The starting design was a nanobody directed at a thiol-disulfide isomerase from Leptospira, possibly a single domain of that protein.

Target sequence: MIVLDFWATWCEPCAKAVPTINEWKHSVSETDFVFRGINTDTTEPLDKIKKDMIRLNMSYPTLLDKDWKMTDFYKVEGIPCVLVFDRSGKIVYRQYGLEKEDLTGLLIRSHVWAKSDLP

Starting nanobody: QVQLQESGGGLVQPGGSLRLSCTASESIRGLYMVGWYRQISGKERELVARIRIETGEIDYSDSVKGRFTITRDNTKNTVYLQMNSLKRGDTAVYYCNAAELEKDVFRFIWGQGTQVTVSS

Predicted complex (target, then binder):
């Protein structure tokens, strides 16, 4: 399973989502789930993006989507946006916005996804 | 949801000028950011110019600095792109884009695009 977190340095709601995503990542198996940020800034320098990742205590690496190729391809219509992919590359979950109250539901879903994504 | 409508595209000679307009269906004061992107045929969409509505902070791509100017008129719910000293390489579909904060999500809003053709 792959979890993508679409975010930007200017997006305060994205920053608020990071602690919940960190707790989600910590609560699931690394053999079952891979977590990656997708940064959607277009003109921000890399060093500012890295400083923001440190400031936010982001526990997962981020990929740069400066030309919005991934954002457009997956039809991400806003941020924060979480996408979850199965092993075949199919999107099985899409959520705009993420609050701490969502964590319980995500853990229940993650248990189901890990069981269903077996070869 | 706010809708964006571009206008002002057309055919112009190299060295010429055009002014693009992006009119919002609602007040632009509620938008976080409004800008212009372009898609040159066979290339990916790229930022041209962007304005943060609350602060007036402006970003330009390096390829248009000194030639293009983004401005706004809040009373008309419109953002303008003044394009001067146009080059053949500026030929593209120009899209208006905005970000609107709605219930702790920034929604991306796109116009339909307007064609700009720089040719002699």

Numbering is sequential along each chain rather than by an antibody scheme. The nanobody sat mainly on target loops. In CDR3, Phe106 and Phe108 packed against the surface and made backbone hydrogen bonds to target Ile79 and Glu77, respectively. CDR1 residues Tyr32 and Met33 rested on target Trp10, while framework Arg45 formed a salt bridge with target Asp72.

All structures and outcomes here were computed from predicted complexes, not measured. Each variant was compared with its parent, the best design up to that point.

## F106N

Phe106 packed against target Trp10, Cys11 and Pro13. With asparagine there, predicted binding was weaker. Asn106 kept the backbone hydrogen bond and the Trp10 contact but lost Cys11 and Pro13, and nanobody Asp104 also left Pro13. Although nanobody Ala99 gained packing on Trp10, a small polar amide probably covered this nonpolar patch less well than a ring.

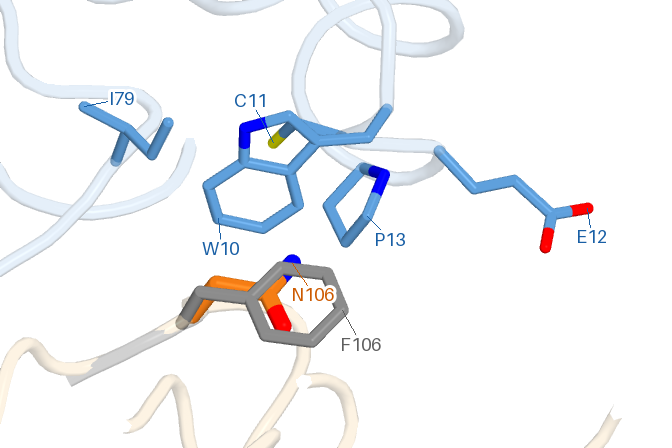
F106N beside target Trp10, Cys11, Glu12, Pro13 and Ile79, with the old side chain gray, the new one orange and target residues blue. Each close-up shows one of several predicted models, with close polar atoms joined by dashes; some don't hold up in repeat predictions, and the text doesn't count them.

## A99I

Ala99, in CDR3, only grazed target Trp10. Isoleucine was predicted to boost binding, and this variant became the parent. Ile99 packed against Trp10, and nanobody Phe108 gained contact with target Thr71. The larger aliphatic group likely filled space beside the indole ring that a methyl left open.

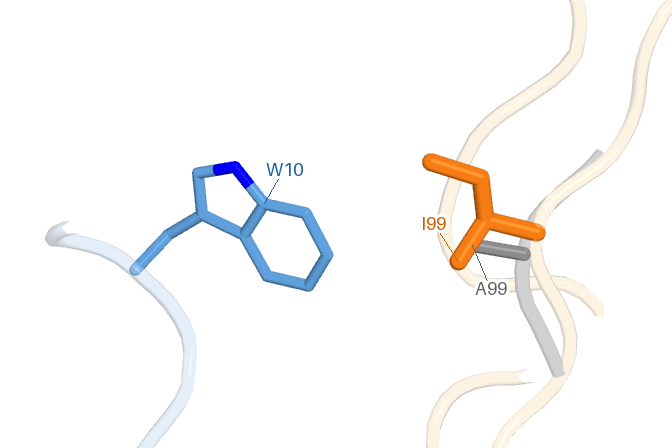
A99I with target Trp10.

## I99W

Tryptophan replaced the isoleucine lying against target Trp10. Predicted affinity was far lower. Trp99 still touched Trp10, but nanobody Phe108 lost target Thr71, suggesting that so bulky a ring crowded the site and shifted the loop.

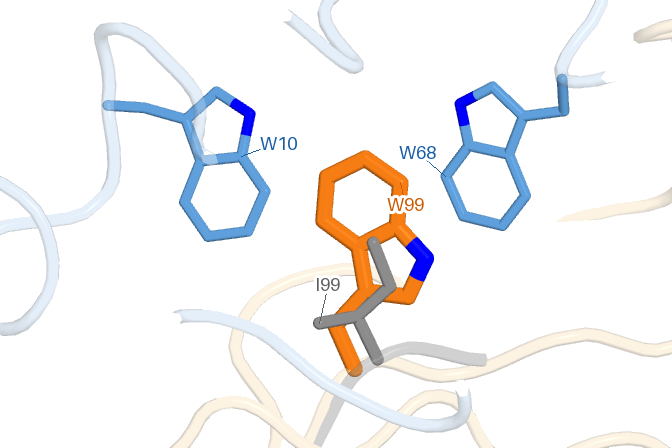
I99W with target Trp10 and Trp68.

## R107W

Arg107, in CDR3, lay against target Tyr96. The tryptophan variant was predicted to bind better and was carried forward. Trp107 retained Tyr96 and added packing on target Glu77, plausibly because a broad, rigid ring covered this surface better than a flexible chain.

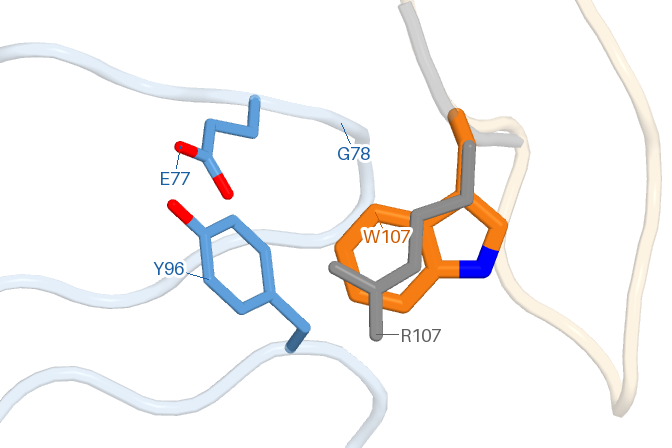
R107W among target Glu77, Gly78 and Tyr96.

## Y32L

Tyr32 was one of the CDR1 residues on target Trp10. Leucine left predicted binding about the same, so the parent stayed. Leu32 also packed on Trp10, and nanobody Asp59 gained a hydrogen bond to target Thr43. The position apparently needed nonpolar bulk more than a ring or hydroxyl.

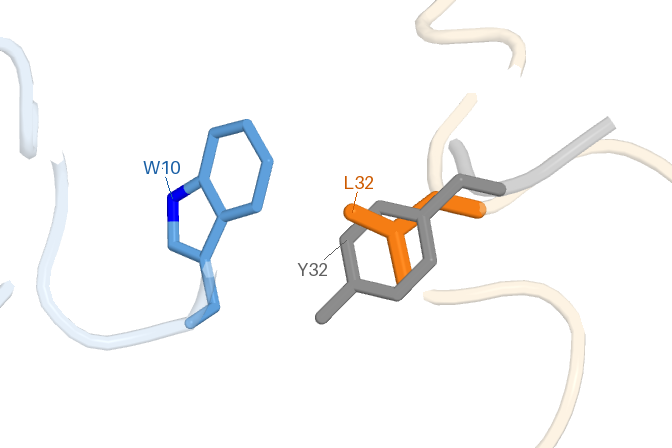
Y32L next to target Trp10.

## W107I

Trp107 spanned target Glu77 and Tyr96. Exchanging it for isoleucine was predicted to diminish binding. Ile107 lost Tyr96 and only brushed target Glu77 and Gly78, so hydrophobicity alone seemed insufficient at this position.

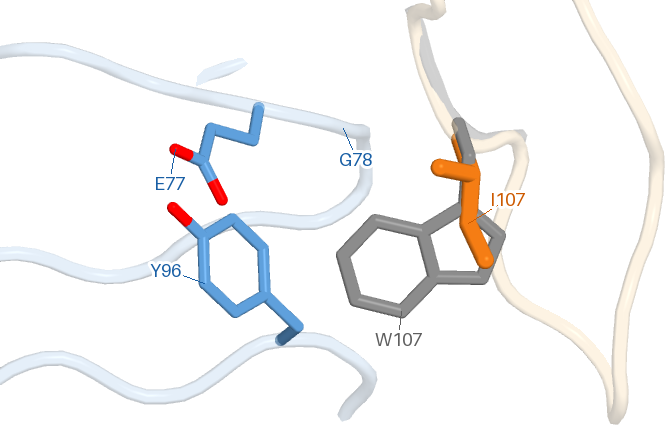
W107I with target Glu77, Gly78 and Tyr96.

## L101I

Leu101, in CDR3, made only marginal contact with target Pro13. Predicted affinity was lower with its isomer, isoleucine. Ile101 had no consistent target contact, but so small a loss hardly explained the result. Branching closer to the backbone may have altered the loop's shape.

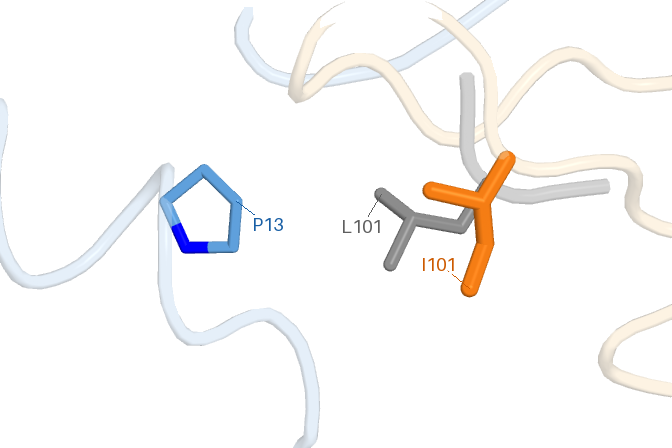
L101I near target Pro13.

## Y32F+D59Y+D104E

Tyr32 packed on target Trp10, Asp59 in CDR2 skimmed target Thr43, and Asp104 in CDR3 rested on target Pro13. Together the substitutions gave stronger predicted binding, and all three entered the parent. Phe32 and Glu104 kept the same partners, while Tyr59 now packed against Thr43. That added packing may have helped, but no substitution was isolated, so the gain belonged to the set.

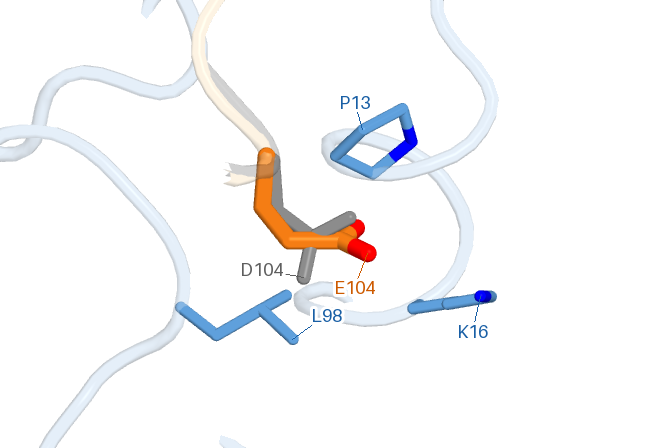
D104E with target Pro13, Lys16 and Leu98.

## V105Y+F106H+F108L

Val105 touched target Gly78 and Tyr96, and Phe106 covered target Trp10, Cys11 and Pro13. Phe108 lay against target Trp68, Thr71 and Glu77 through Ile79. The variant was predicted to bind far worse. It could not be placed reliably on the target, so its contacts were unknown. Changing bulk and polarity along this stretch probably spoiled the fit of CDR3, though no single substitution could be blamed.

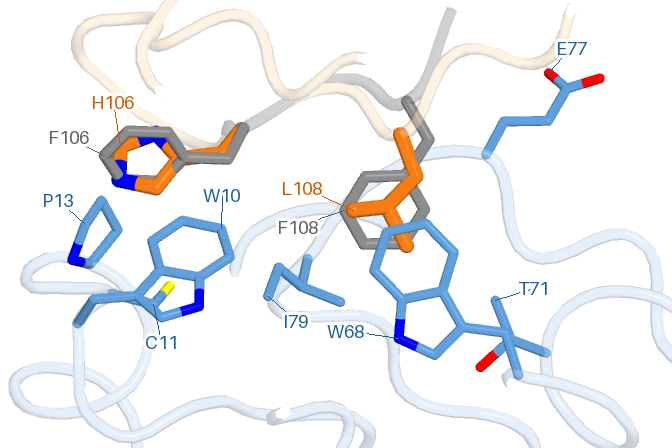
F108L and F106H with target Trp10, Cys11, Pro13, Trp68, Thr71, Glu77 and Ile79.

## W107Y

Tyrosine replaced the tryptophan resting on target Glu77 and Tyr96. Predicted affinity was essentially unchanged, and Trp107 was retained. Tyr107 only brushed target Glu77 and Gly78, just as isoleucine had, so the contacts did not explain why it fared better. The series nonetheless suggested a preference for an aromatic ring.

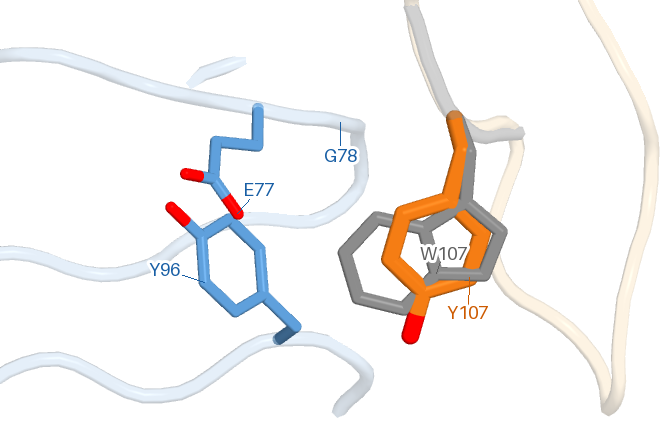
W107Y beside target Glu77, Gly78 and Tyr96.

## F32V+R52I+F108M

Phe32 packed on target Trp10, which Arg52 in CDR2 barely reached, while Phe108 occupied the patch between target Trp68 and Ile79. Predicted binding was much weaker for the combination. Neither Val32 nor Ile52 held a steady target contact. Met108 kept its backbone hydrogen bond but lost target Thr71 and Gly78. Thinner packing at both sites was a plausible cause, although their shares could not be separated.

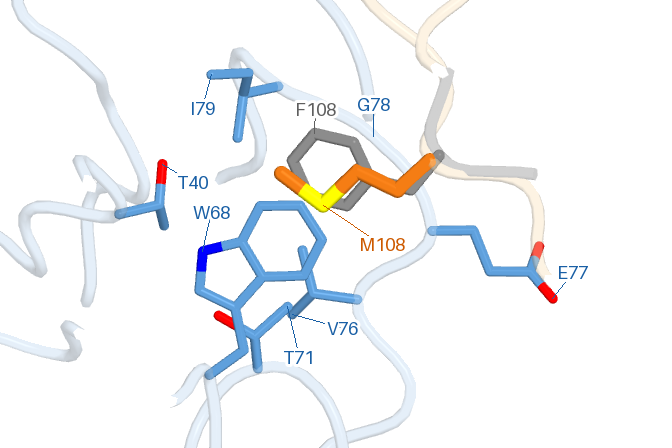
F108M among target Thr40, Trp68, Thr71, Val76, Glu77, Gly78 and Ile79.

## F108I

This substitution changed only Phe108, which touched target Trp68, Thr71, Glu77, Gly78 and Ile79. The variant was predicted to bind about as well as the parent, which was kept. Ile108 lost Thr71 and Ile79 but preserved the remaining packing and the backbone hydrogen bond to Glu77. Those shared contacts may have mattered more than aromaticity.

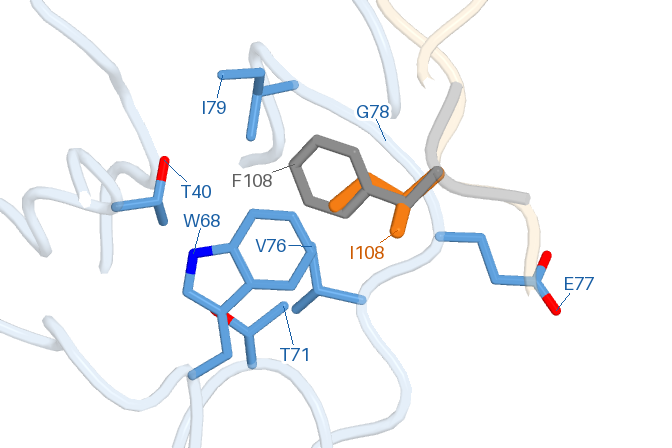
F108I among target Thr40, Trp68, Thr71, Val76, Glu77, Gly78 and Ile79.

## I99A

Ile99, packed on target Trp10, was returned to the original alanine. The reversion was predicted to diminish binding. Ala99 again scarcely reached the indole, and a new contact between nanobody Leu47 and target Thr42 did not compensate. This supported the value of filling that space, now in a different parent.

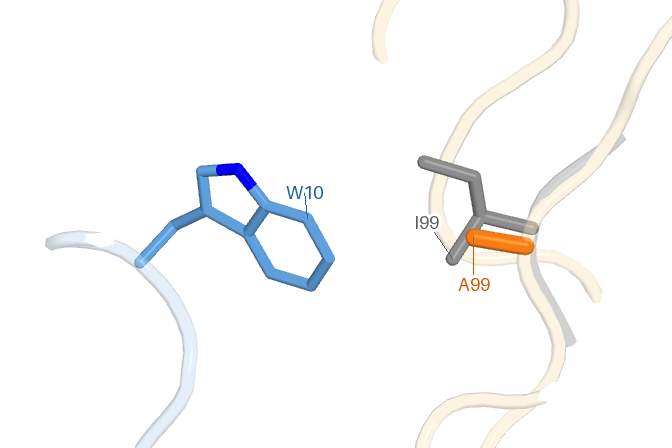
I99A beside target Trp10.

## M33F

Met33 leaned on target Trp10 from CDR1. Phenylalanine made no appreciable difference to predicted binding and was not adopted. Phe33 packed on the same residue, so the ring apparently offered nothing beyond what methionine supplied.

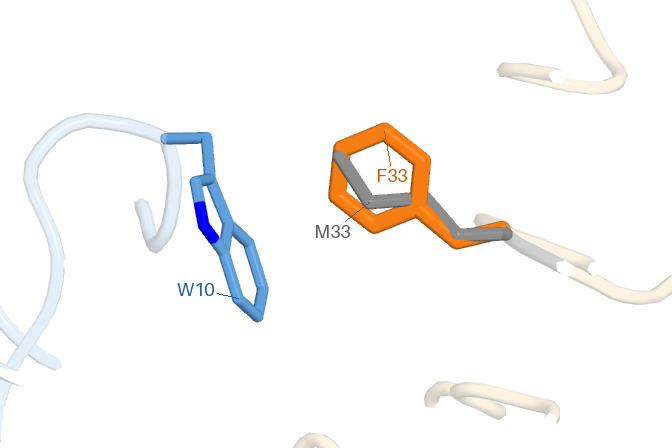
M33F with target Trp10.

## M33F+F106G+F108D

Met33 and Phe106 both touched target Trp10, and Phe106 and Phe108 held the backbone hydrogen bonds to target Ile79 and Glu77. Predicted affinity was far lower, and no trustworthy binding pose emerged. Since M33F alone had been neutral, the CDR3 pair was the likelier cause. Glycine removed a ring and probably loosened the loop, while aspartate would have put negative charge on a largely nonpolar patch near target Glu77.

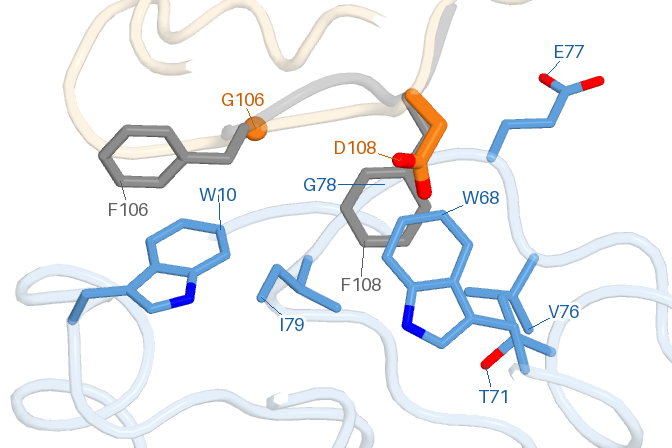
F108D and F106G, laid onto the parent's pose, with target Trp10, Trp68, Thr71, Val76, Glu77, Gly78 and Ile79.

## E104R

Glu104 rested against target Pro13, and arginine reversed its charge. Predicted binding held roughly level, leaving the parent in place. Arg104 gave up Pro13 for packing and a salt bridge with target Glu99. The exchange may simply have balanced out, as salt bridges exposed to water often add little.

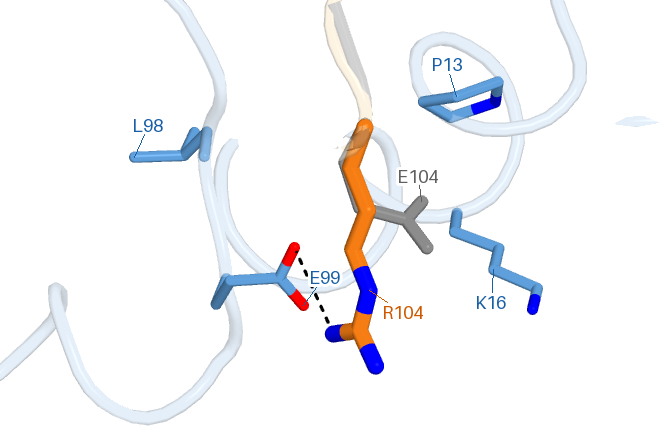
E104R with target Pro13, Lys16, Leu98 and Glu99.

## I99P

Proline took the place of Ile99 against target Trp10. This variant was predicted to bind much worse. Pro99 still packed on Trp10, but nanobody Arg50 lost a hydrogen bond to target Thr43, and nanobody Phe108 lost target Thr71. Proline restricts the backbone and lacks an amide hydrogen, so it may have distorted the base of CDR3.

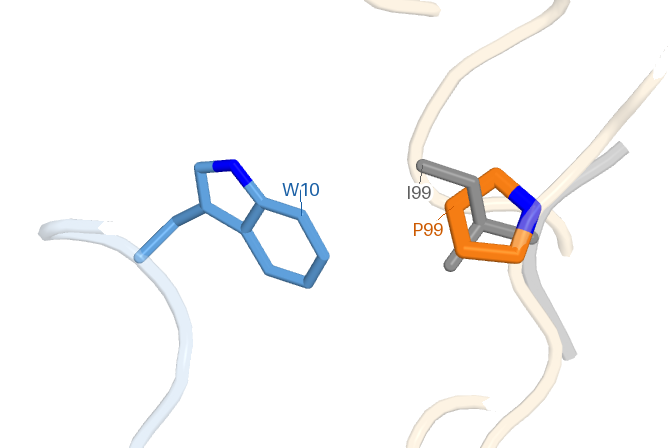
I99P next to target Trp10.

## R50Y

Arg50, in CDR2, hydrogen-bonded to target Thr42 and Thr43. With tyrosine, predicted affinity was about the same, and the parent was unchanged. Tyr50 made no persistent target contact, and nanobody Met33 came off target Trp10. These interactions therefore seemed dispensable, although the contacts did not show why.

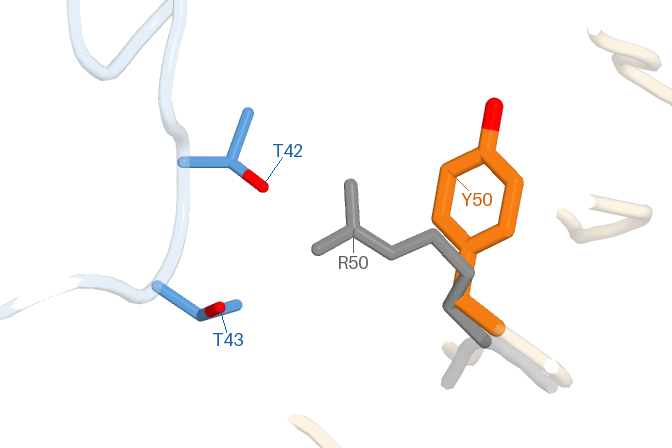
R50Y near target Thr42 and Thr43.

## M33Q

Glutamine, similar in length but polar, replaced the methionine on target Trp10. Predicted binding was stronger, and the substitution was kept. Gln33 itself had no steady target contact. Instead, nanobody Arg52 formed a salt bridge with target Glu44, and nanobody Arg50 packed on target Thr43 while losing its hydrogen bond to Thr42. The benefit was probably indirect, through a resettling of CDR2.

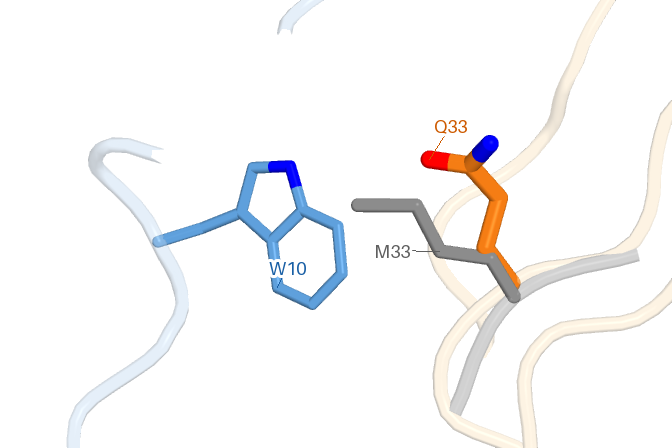
M33Q with target Trp10.

## The resulting design

The best design carried Y32F+M33Q+D59Y+A99I+D104E+R107W. It was predicted to bind far better than the starting nanobody, with a confidently modelled interface.

Final sequence: QVQLQESGGGLVQPGGSLRLSCTASESIRGLFQVGWYRQISGKERELVARIRIETGEIYYSDSVKGRFTITRDNTKNTVYLQMNSLKRGDTAVYYCNAIELEKEVFWFIWGQGTQVTVSS

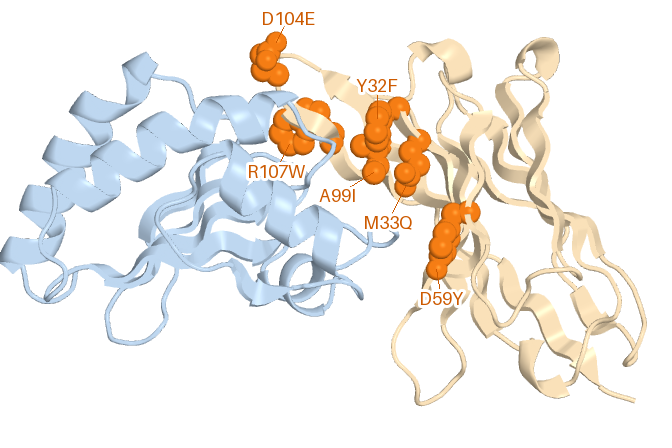
The final complex, with the target pale blue, the nanobody pale orange and side chains that differ from the start as orange spheres.

## What the target wants

The predictions favored a CDR3 that paired its backbone with target Glu77 and Ile79 and laid nonpolar side chains on either side. Phenylalanine suited nanobody position 106, over target Trp10, Cys11 and Pro13. Position 108, against target Trp68, accepted phenylalanine or isoleucine, and position 107 did best with tryptophan or tyrosine.

Around target Trp10, fit seemed to matter more than bulk. Nanobody position 99 favored isoleucine, position 32 accepted an aromatic residue or leucine, and position 33 did best with glutamine, which made no steady contact. Nanobody positions 50 and 104 were more permissive. Tyr59 came only as part of a favorable set, and the framework contacts to target Trp68, Lys69 and Asp72 went untested.

The predictions argued against alanine, tryptophan or proline at nanobody position 99, isoleucine at 101 or 107, and asparagine at 106. Both variants that replaced Phe106 and Phe108 together lost a reliable pose, making that pair the riskiest part of the interface to change at once.